# A nanobody against the C-terminal surface of CutA

The surface covered on the bacterial cation tolerance protein CutA is a stretch of helix, the tail that follows it, and a nearby loop. The binder is a nanobody with three binding loops, CDR1 to CDR3. All structures and binding effects here are computed, and none is measured.

Target sequence: MTDKIVVLVTASNARECARIARHLLDKRLIACANLIPQVRSLYHWKGKIADEKECLMLLKSSRELLPTLQTEIEKLHSYSVPEIIALPIIDGSPNYLNWIAECVGASKI

Starting nanobody: EVQLVESGGGLVQAGESLRLSCAASGSTSHILKTGWYRQPPGKQREGVAAIYDWGKILYAESVKGRFAISKANAKNTVYLQMNSLRPEDTAVYYCKVSKRGIYYWGQGTQVTVSS

Predicted structure:
């Protein structure tokens, strides 16, 4: 089983997503970010169903980096409680999973 | 395809130094990481040191402060300076590169440290 994860993060717009993603890439905390610039988010807010356009990004990283990812995203995110959800990658092409491992600043030789 | 040639091994007394070299040839673009690994007699291969293309360096705890990894990009060569050698450093030392998730290994060089 791989220790690689996909982290889902929403932000108010694509510009914010790109800013956060660039920061995480610069710090070697993720191997890549896929940005979906427009999602429609429906959620409870102040007694009503809000219906908003947001950006969703898919971040590829490793499980051990999740606490650091959460801290760094929270520093930059415009929301006070941003959506940060990690999903395990159950399997994938070995070369791609190896590439993720090498891109992130892992503590393993 | 990358070919790796290790050199610089030998027999030395405890406390002495050796410098290992790993020369890479062939298609050497996009090498992300180069590492040194060792296999002590009767034991599994273990990581010693690694250097990433962006400059991050990692060491095994047992070699910190004694070994230093460096690279000469113009020569496609990575070095392992091994100081204050101990008998437990005796092993076959291997160079490994990571390129696009594919690993390439050298054939190894013997390091023997007598007490």
């Amino acid at each position: 089983m791989t220790d690689k994860i996909v982290v889902l993060v929403t932000a108010s717009n694509a510009r914010e997503c790109a800013r956060i993603a660039r920061h995480l890439l610069d710090k070697r905390l993720i191997a890549c970010a896929n940005l979906i610039p427009q999602v429609r988010s429906l959620y409870h807010w102040k007694g009503k169903i809000a219906d908003e356009k947001e950006c969703l990004m898919l971040l590829k990283s490793s499980r051990e980096l999740l606490p650091t990812l959460q801290t760094e995203i929270e520093k930059l995110h415009s929301y006070s409680v941003p959506e940060i959800i990690a999903l395990p990658i159950i399997d994938g092409s070995p070369n791609y999973l190896n590439w993720i491992a090498e891109c992130v600043g892992a503590s393993k030789i | 395809e990358v070919q790796l040639v290790e050199s610089g091994g030998g027999l030395v007394q405890a406390g002495e130094s050796l410098r290992l070299s790993c020369a890479a040839s062939g298609s050497t673009s996009h090498i992300l990481k180069t590492g040194w690994y060792r296999q002590p007699p009767g034991k599994q291969r273990e990581g010693v040191a690694a250097i990433y293309d962006w400059g991050k360096i990692l060491y095994a705890e047992s070699v910190k402060g004694r070994f230093a990894i460096s690279k000469a990009n113009a020569k496609n060569t990575v070095y392992l300076q091994m100081n204050s050698l101990r008998p437990e450093d005796t092993a076959v030392y291997y160079c490994k590169v990571s390129k696009r998730g594919i690993y390439y290994w050298g054939q190894g060089t013997q390091v023997t440290v007598s007490s």

Residues are numbered sequentially along each chain, without an antibody numbering scheme. Every replacement is made in the nanobody, and each variant is compared with the template, meaning the best design so far.

## CDR2 and its neighbours

Is predicted binding worse or better with tyrosine in place of Lys56? Worse. In the template, this CDR2 lysine hydrogen-bonds to the backbone of Gly105 and Ala106 in the target's tail. The variant yields no reliable model of the complex, so contacts cannot explain the loss. Lys56 stays.

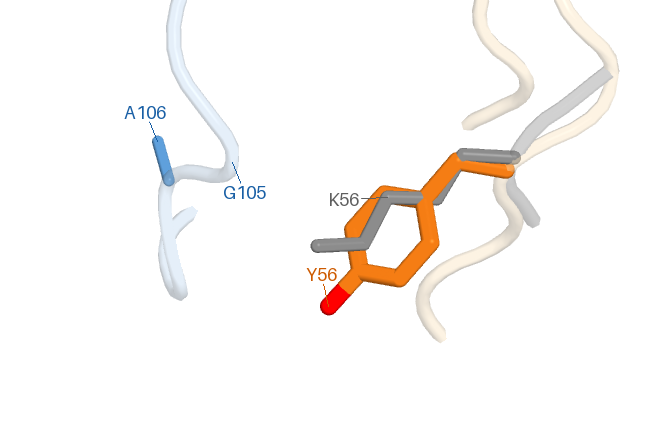
Tyrosine (orange, new) in place of Lys56 (gray, old), with target residues Gly105 and Ala106 (blue). Dashes in these pictures mark polar contacts in a single prediction; a bond that most other predictions lack is treated as absent in the text.

Would you rate leucine in place of Trp54 as positive, negative or null for predicted affinity? Negative, most likely. This CDR2 tryptophan rests against the target's Arg28 and Cys103, spanning loop and helix. The variant cannot be placed with confidence, but leucine plausibly offers too little surface to stand in for the broad indole ring.

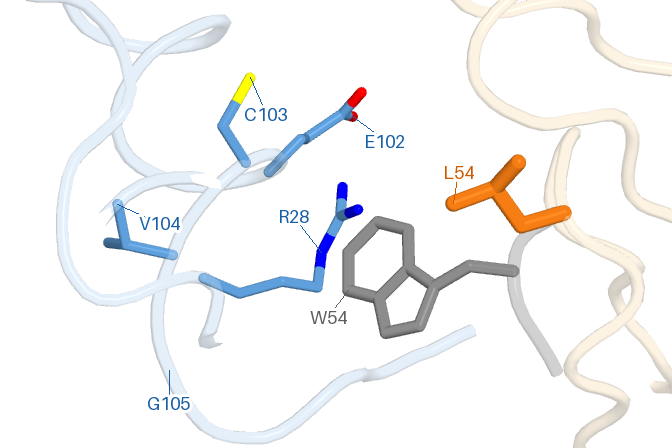
Leucine in place of Trp54, with target Arg28 and Glu102 through Gly105.

What is your best estimate for glutamine in place of Tyr59 together with proline in place of Ser98? Binding is preserved, by this prediction. Position 59 in CDR2 only grazes the target's Ile109 with either residue, and proline in CDR3 lies against the target's Glu102 as serine does. The nanobody's Tyr52 loses contact with Glu102, and its Trp54 with Cys103, at no evident net cost. Neither replacement is kept.

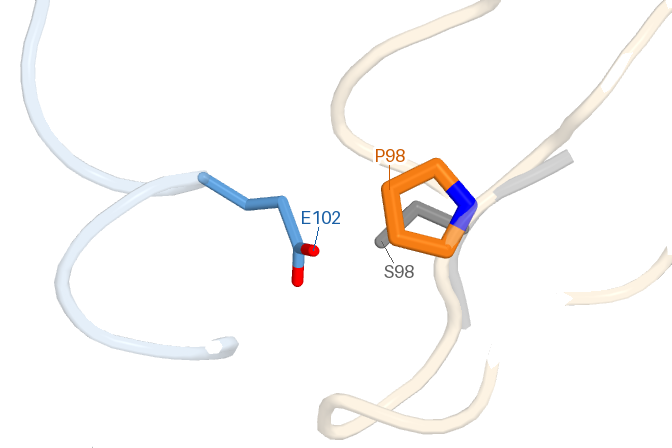
Proline in place of Ser98, with target Glu102.

What do phenylalanine in place of Leu32 and histidine in place of Leu58 do to binding? They weaken it greatly in the prediction. Leu32 in CDR1 sits against the target's Glu102, while Leu58 in CDR2 lies along the tail from Ser107 to Ile109. No dependable pose emerges. Rigid rings may fit these sites less well than leucine, though either replacement could be responsible.

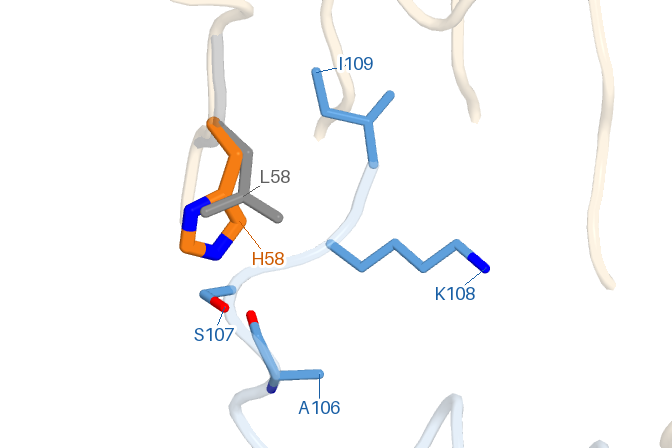
Histidine in place of Leu58, laid onto the template's pose, with target Ala106 through Ile109.

Does histidine in place of Tyr52 reduce predicted affinity? No, affinity seems to increase. The CDR2 tyrosine simply leans on the target's Glu102, whereas histidine forms a hydrogen bond to that residue's backbone. Carbonyls near the end of a helix often lack partners, and the smaller, polar ring may be well placed to supply one. This variant becomes the template.

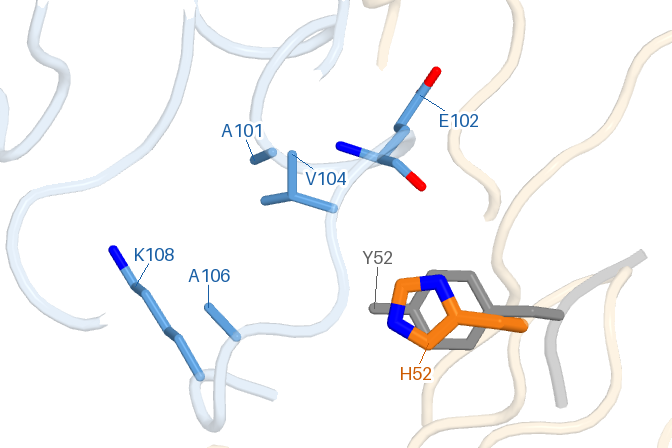
Histidine in place of Tyr52, with target Ala101, Glu102, Val104, Ala106 and Lys108.

## CDR3 against the helix

Does arginine in place of Ser98, combined with glutamate in place of Tyr103, hurt binding? Yes, it is predicted to hurt badly. In the template, Ser98 touches the target's Glu102, and Tyr103 both contacts and hydrogen-bonds to the target's Asn98. Arginine might seem a natural partner for glutamate, but the variant has no convincing bound arrangement. Crowding at 98 and losing the ring at 103 are both possible causes.

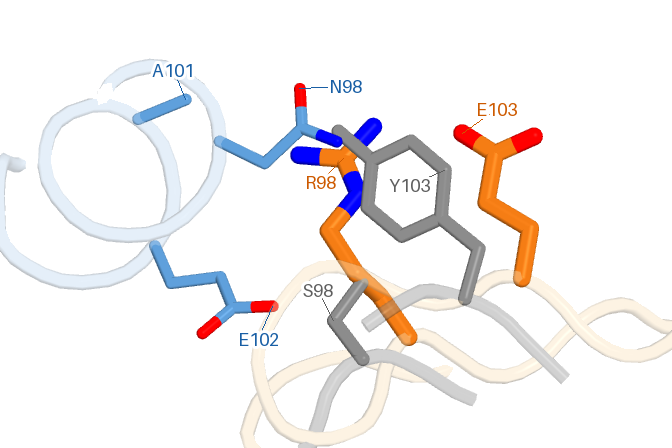
Arginine in place of Ser98 and glutamate in place of Tyr103, with target Asn98, Ala101 and Glu102.

Is predicted binding worse or better with glycine in place of Ser98? Better. Serine presses on the target's Glu102, while glycine hardly reaches it. The direct contact shrinks, so the gain presumably comes from extra room or backbone freedom that lets CDR3 settle against the helix. Gly98 joins His52 in the template.

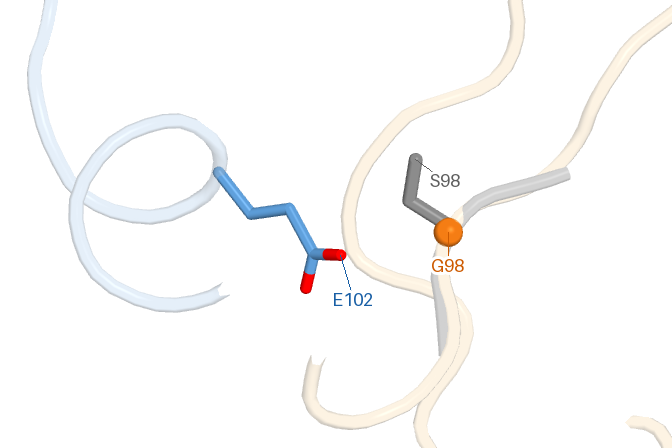
Glycine in place of Ser98, with target Glu102.

How would you rate methionine in place of Tyr103 for predicted affinity? Null, most likely. Methionine gives up the tyrosine's hydrogen bond and close contact with the target's Asn98, merely brushing it. Meanwhile the nanobody's Lys33 gains contact with the target's Glu102, which may compensate. The tyrosine's hydrogen bond appears dispensable here, but the template retains Tyr103.

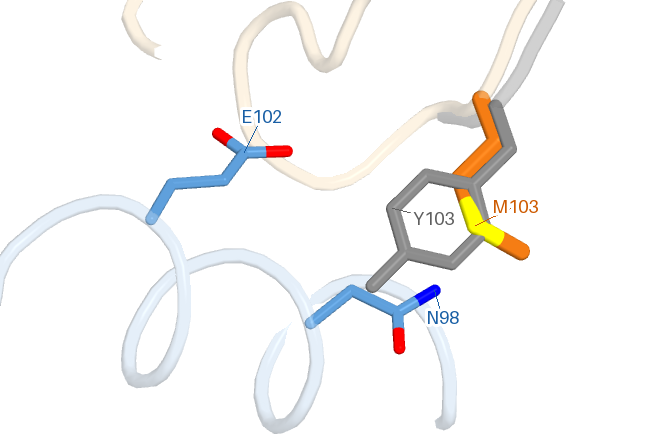
Methionine in place of Tyr103, with target Asn98 and Glu102.

## Along the tail and the helix face

Would you estimate that lysine in place of Leu58, with arginine in place of Tyr59, strengthens, weakens or preserves binding? It weakens it, by this prediction. Lys58 keeps leucine's contacts with the target's Ser107 and Ile109 and adds hydrogen bonds to the backbone of Ala106 and Lys108. Arg59, like the tyrosine, scarcely meets Ile109. However, the nanobody's Lys56 no longer rests on the target's Gly105. That loss, or the added positive charge near the target's Lys108, may outweigh the new bonds. Both replacements are dropped.

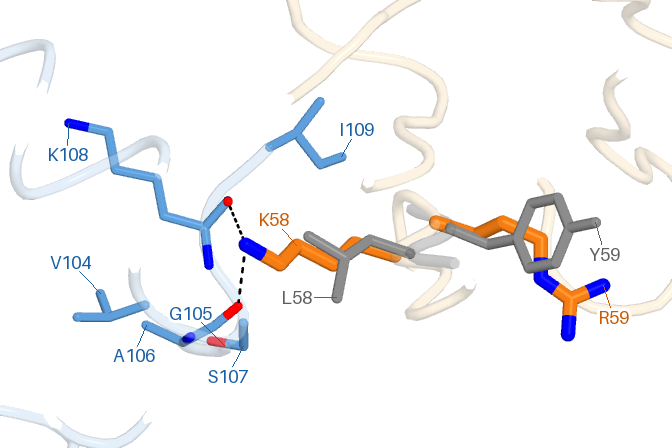
Lysine in place of Leu58 and arginine in place of Tyr59, with target Val104 through Ile109.

What do leucine in place of Tyr59 and lysine in place of Gly101 do to binding? They weaken it sharply in the prediction. Tyr59 is marginal to the interface, but Gly101 in CDR3 uses its backbone to hydrogen-bond to the target's Asn98 and Glu102. The variant finds no trustworthy pose. A side chain at 101 could obstruct that close approach, making lysine the likelier cause, though it is not tested alone.

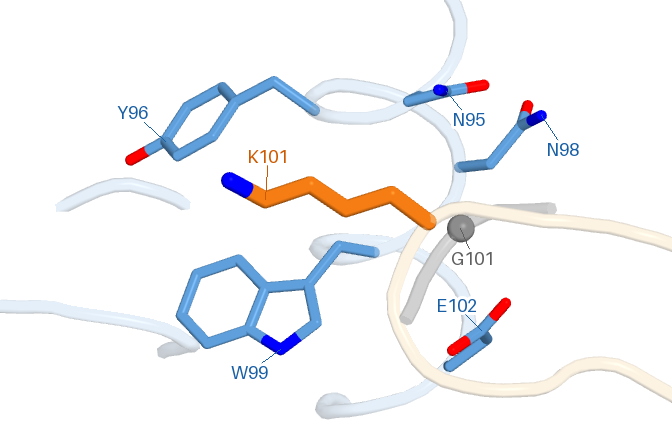
Lysine in place of Gly101, laid onto the template's pose, with target Asn95, Tyr96, Asn98, Trp99 and Glu102.

Does phenylalanine in place of Leu58 reduce predicted affinity? Yes, affinity seems to fall steeply. Leucine lies against the target's Ser107 and Ile109, while phenylalanine meets Ala106 and Ser107 and leaves Ile109 behind. The nanobody's Lys56 also loses its contact and backbone hydrogen bond with the target's Gly105. The ring apparently disturbs the fit along the tail, suggesting that shape matters here as well as hydrophobicity. Leu58 stays.

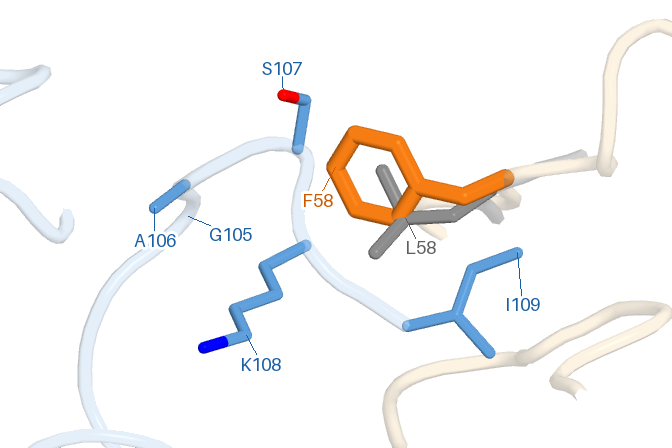
Phenylalanine in place of Leu58, with target Gly105 through Ile109.

Does arginine in place of Gly98 hurt binding? Yes, the predicted harm is large. Glycine only skims the target's Glu102, and with arginine the complex cannot be modelled reliably. This time arginine is the sole replacement, so it is enough to cause the loss. A likely reading is that the site has too little room for a long side chain, even one of complementary charge.

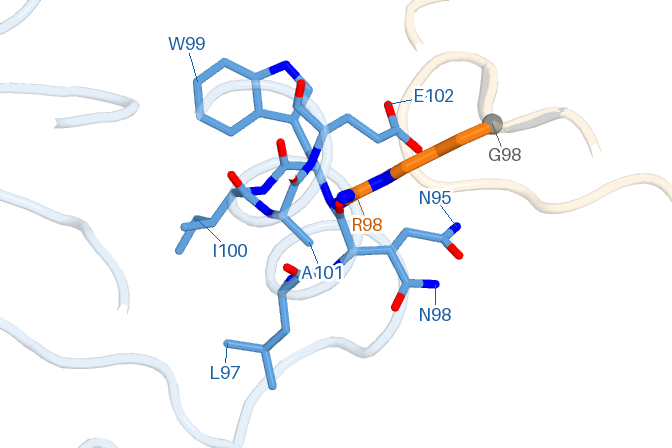
Arginine in place of Gly98, laid onto the template's pose, with target Asn95 and Leu97 through Glu102.

Is predicted binding worse or better with aspartate in place of Trp54 and phenylalanine in place of Gly98? Far worse. In this template Trp54 covers the target's Arg28 and Gly105, and Gly98 sits at the edge of Glu102. Aspartate could in principle pair with Arg28, but no credible pose results. Lost surface at 54 and added bulk at 98 both fit the earlier variants, and their shares cannot be separated.

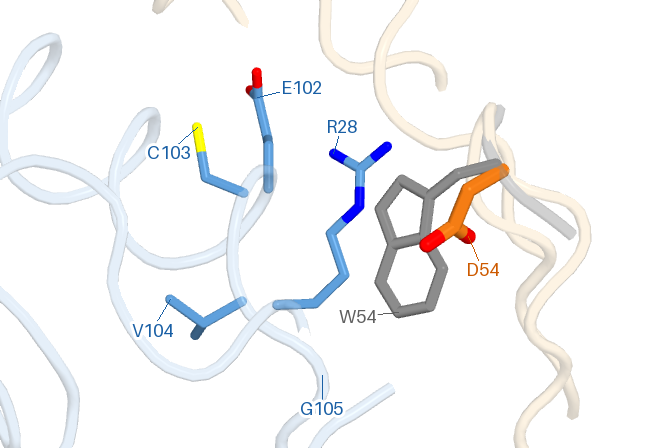
Aspartate in place of Trp54, laid onto the template's pose, with target Arg28 and Glu102 through Gly105.

How would you rate lysine in place of Gly98, with glutamine in place of Tyr103, for predicted affinity? Strongly negative, most likely. The template's slight touch on the target's Glu102 and its hydrogen bond to the target's Asn98 give way to an unresolved complex. Since position 103 tolerates methionine and position 98 rejects arginine, suspicion falls on lysine, although glutamine may contribute.

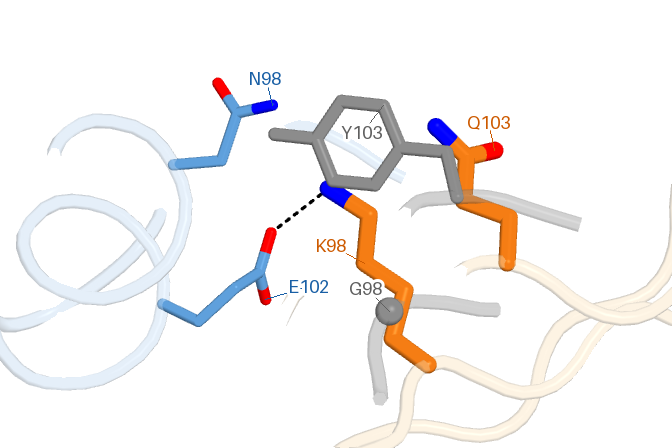
Lysine in place of Gly98 and glutamine in place of Tyr103, with target Asn98 and Glu102.

## Around the end of the helix

What is your best estimate for asparagine in place of Leu32 together with tyrosine in place of Lys56? Binding strengthens, by this prediction. Asn32 keeps leucine's contact with the target's Glu102 while offering it a more polar neighbour. Tyr56 preserves the lysine's contact and backbone hydrogen bond with the target's Gly105, and also bonds to the backbone of Ala106. The nanobody's Trp54 gains contact with Glu102, while its His52 loses the hydrogen bond there.

Tyrosine at 56 is predicted to weaken the starting design, so its effect may depend on Asn32, His52 or Gly98, or asparagine may supply the gain. Both replacements enter the template.

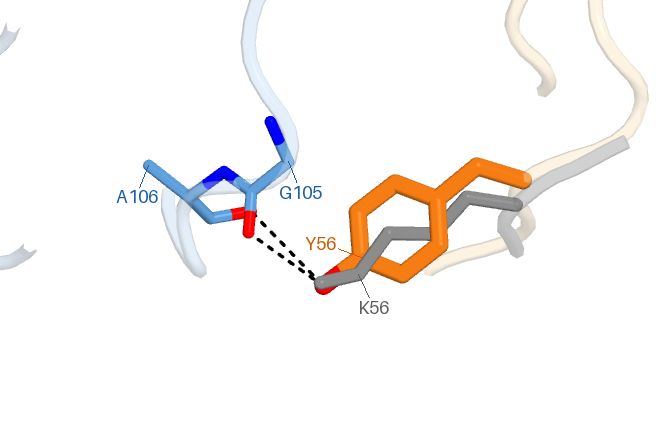
Tyrosine in place of Lys56, with target Gly105 and Ala106.

What does lysine in place of Arg100 do to binding? Nothing notable, as predicted binding holds steady. Either side chain at this CDR3 position only brushes the target's Asn95, Trp99 and Glu102. Keeping the charge at such a peripheral site plausibly changes little, and Arg100 remains.

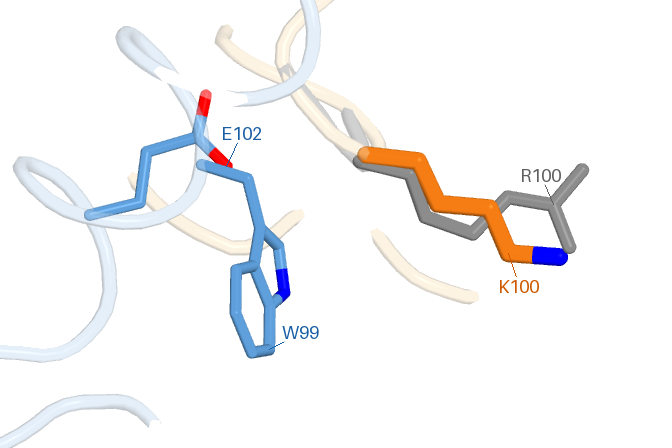
Lysine in place of Arg100, with target Trp99 and Glu102.

Do valine in place of Ala50 and proline in place of Gly101 reduce predicted affinity? Yes, it seems to drop severely. Ala50 in CDR2 fits against the target's Ile109, and Gly101 makes backbone hydrogen bonds to the target's Asn98 and Glu102. The variant has no well-defined pose. Valine may crowd Ile109, while proline lacks a backbone NH and restricts the loop's shape, so either could be at fault. Neither is kept.

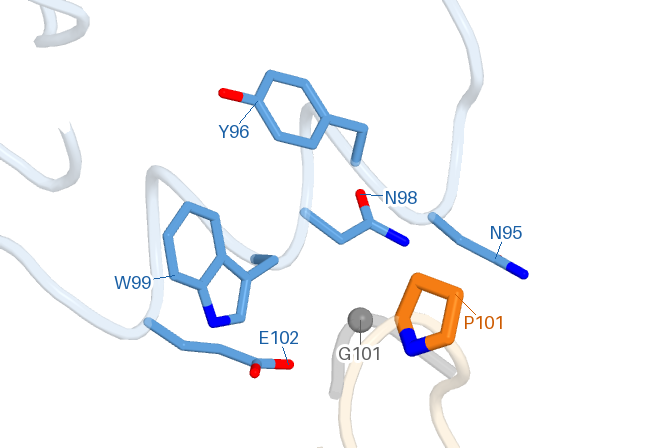
Proline in place of Gly101, laid onto the template's pose, with target Asn95, Tyr96, Asn98, Trp99 and Glu102.

## What CutA asks of a binder

The best design overall carries Asn32, His52, Tyr56 and Gly98. It is predicted to bind far better than the starting nanobody, with moderate confidence in the modelled interface.

Final nanobody: EVQLVESGGGLVQAGESLRLSCAASGSTSHINKTGWYRQPPGKQREGVAAIHDWGYILYAESVKGRFAISKANAKNTVYLQMNSLRPEDTAVYYCKVGKRGIYYWGQGTQVTVSS

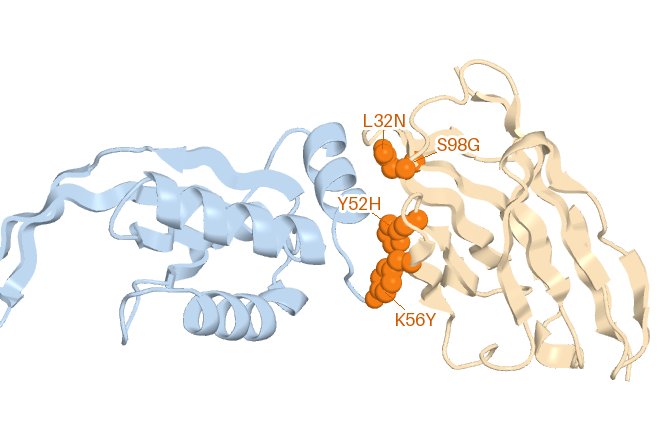
The whole final complex, with the target pale blue, the binder pale orange and the side chains that differ from the start as orange spheres.

On the helix, the target's Glu102 is the hub, met by the nanobody's Asn32, His52, Trp54 and the backbone of Gly101. The predictions favor histidine over tyrosine at 52 and glycine at nearby position 98. They also favor keeping Gly101, although it is only replaced alongside other residues. The nanobody's Tyr103 meets the target's Asn98, but methionine serves about as well, and lysine can stand in for Arg100.

Between helix and tail, the predictions favor the broad ring of Trp54 over the target's Arg28 and Glu102 through Val104. The tail offers backbone hydrogen bonds, taken up by the nanobody's Tyr56 at Gly105 and Ala106, its Lys33 at Lys108, and its framework Tyr37 at Ile109. Tyr56 is favored only in company with the other retained replacements. Compact aliphatic side chains, Ala50 and Leu58, sit against the target's Ile109.

The predictions argue against long or bulky side chains at nanobody position 98, a smaller residue at 54, and a ring at 58. They favor a close fit to this helix and tail over charges added simply because an opposite charge lies nearby.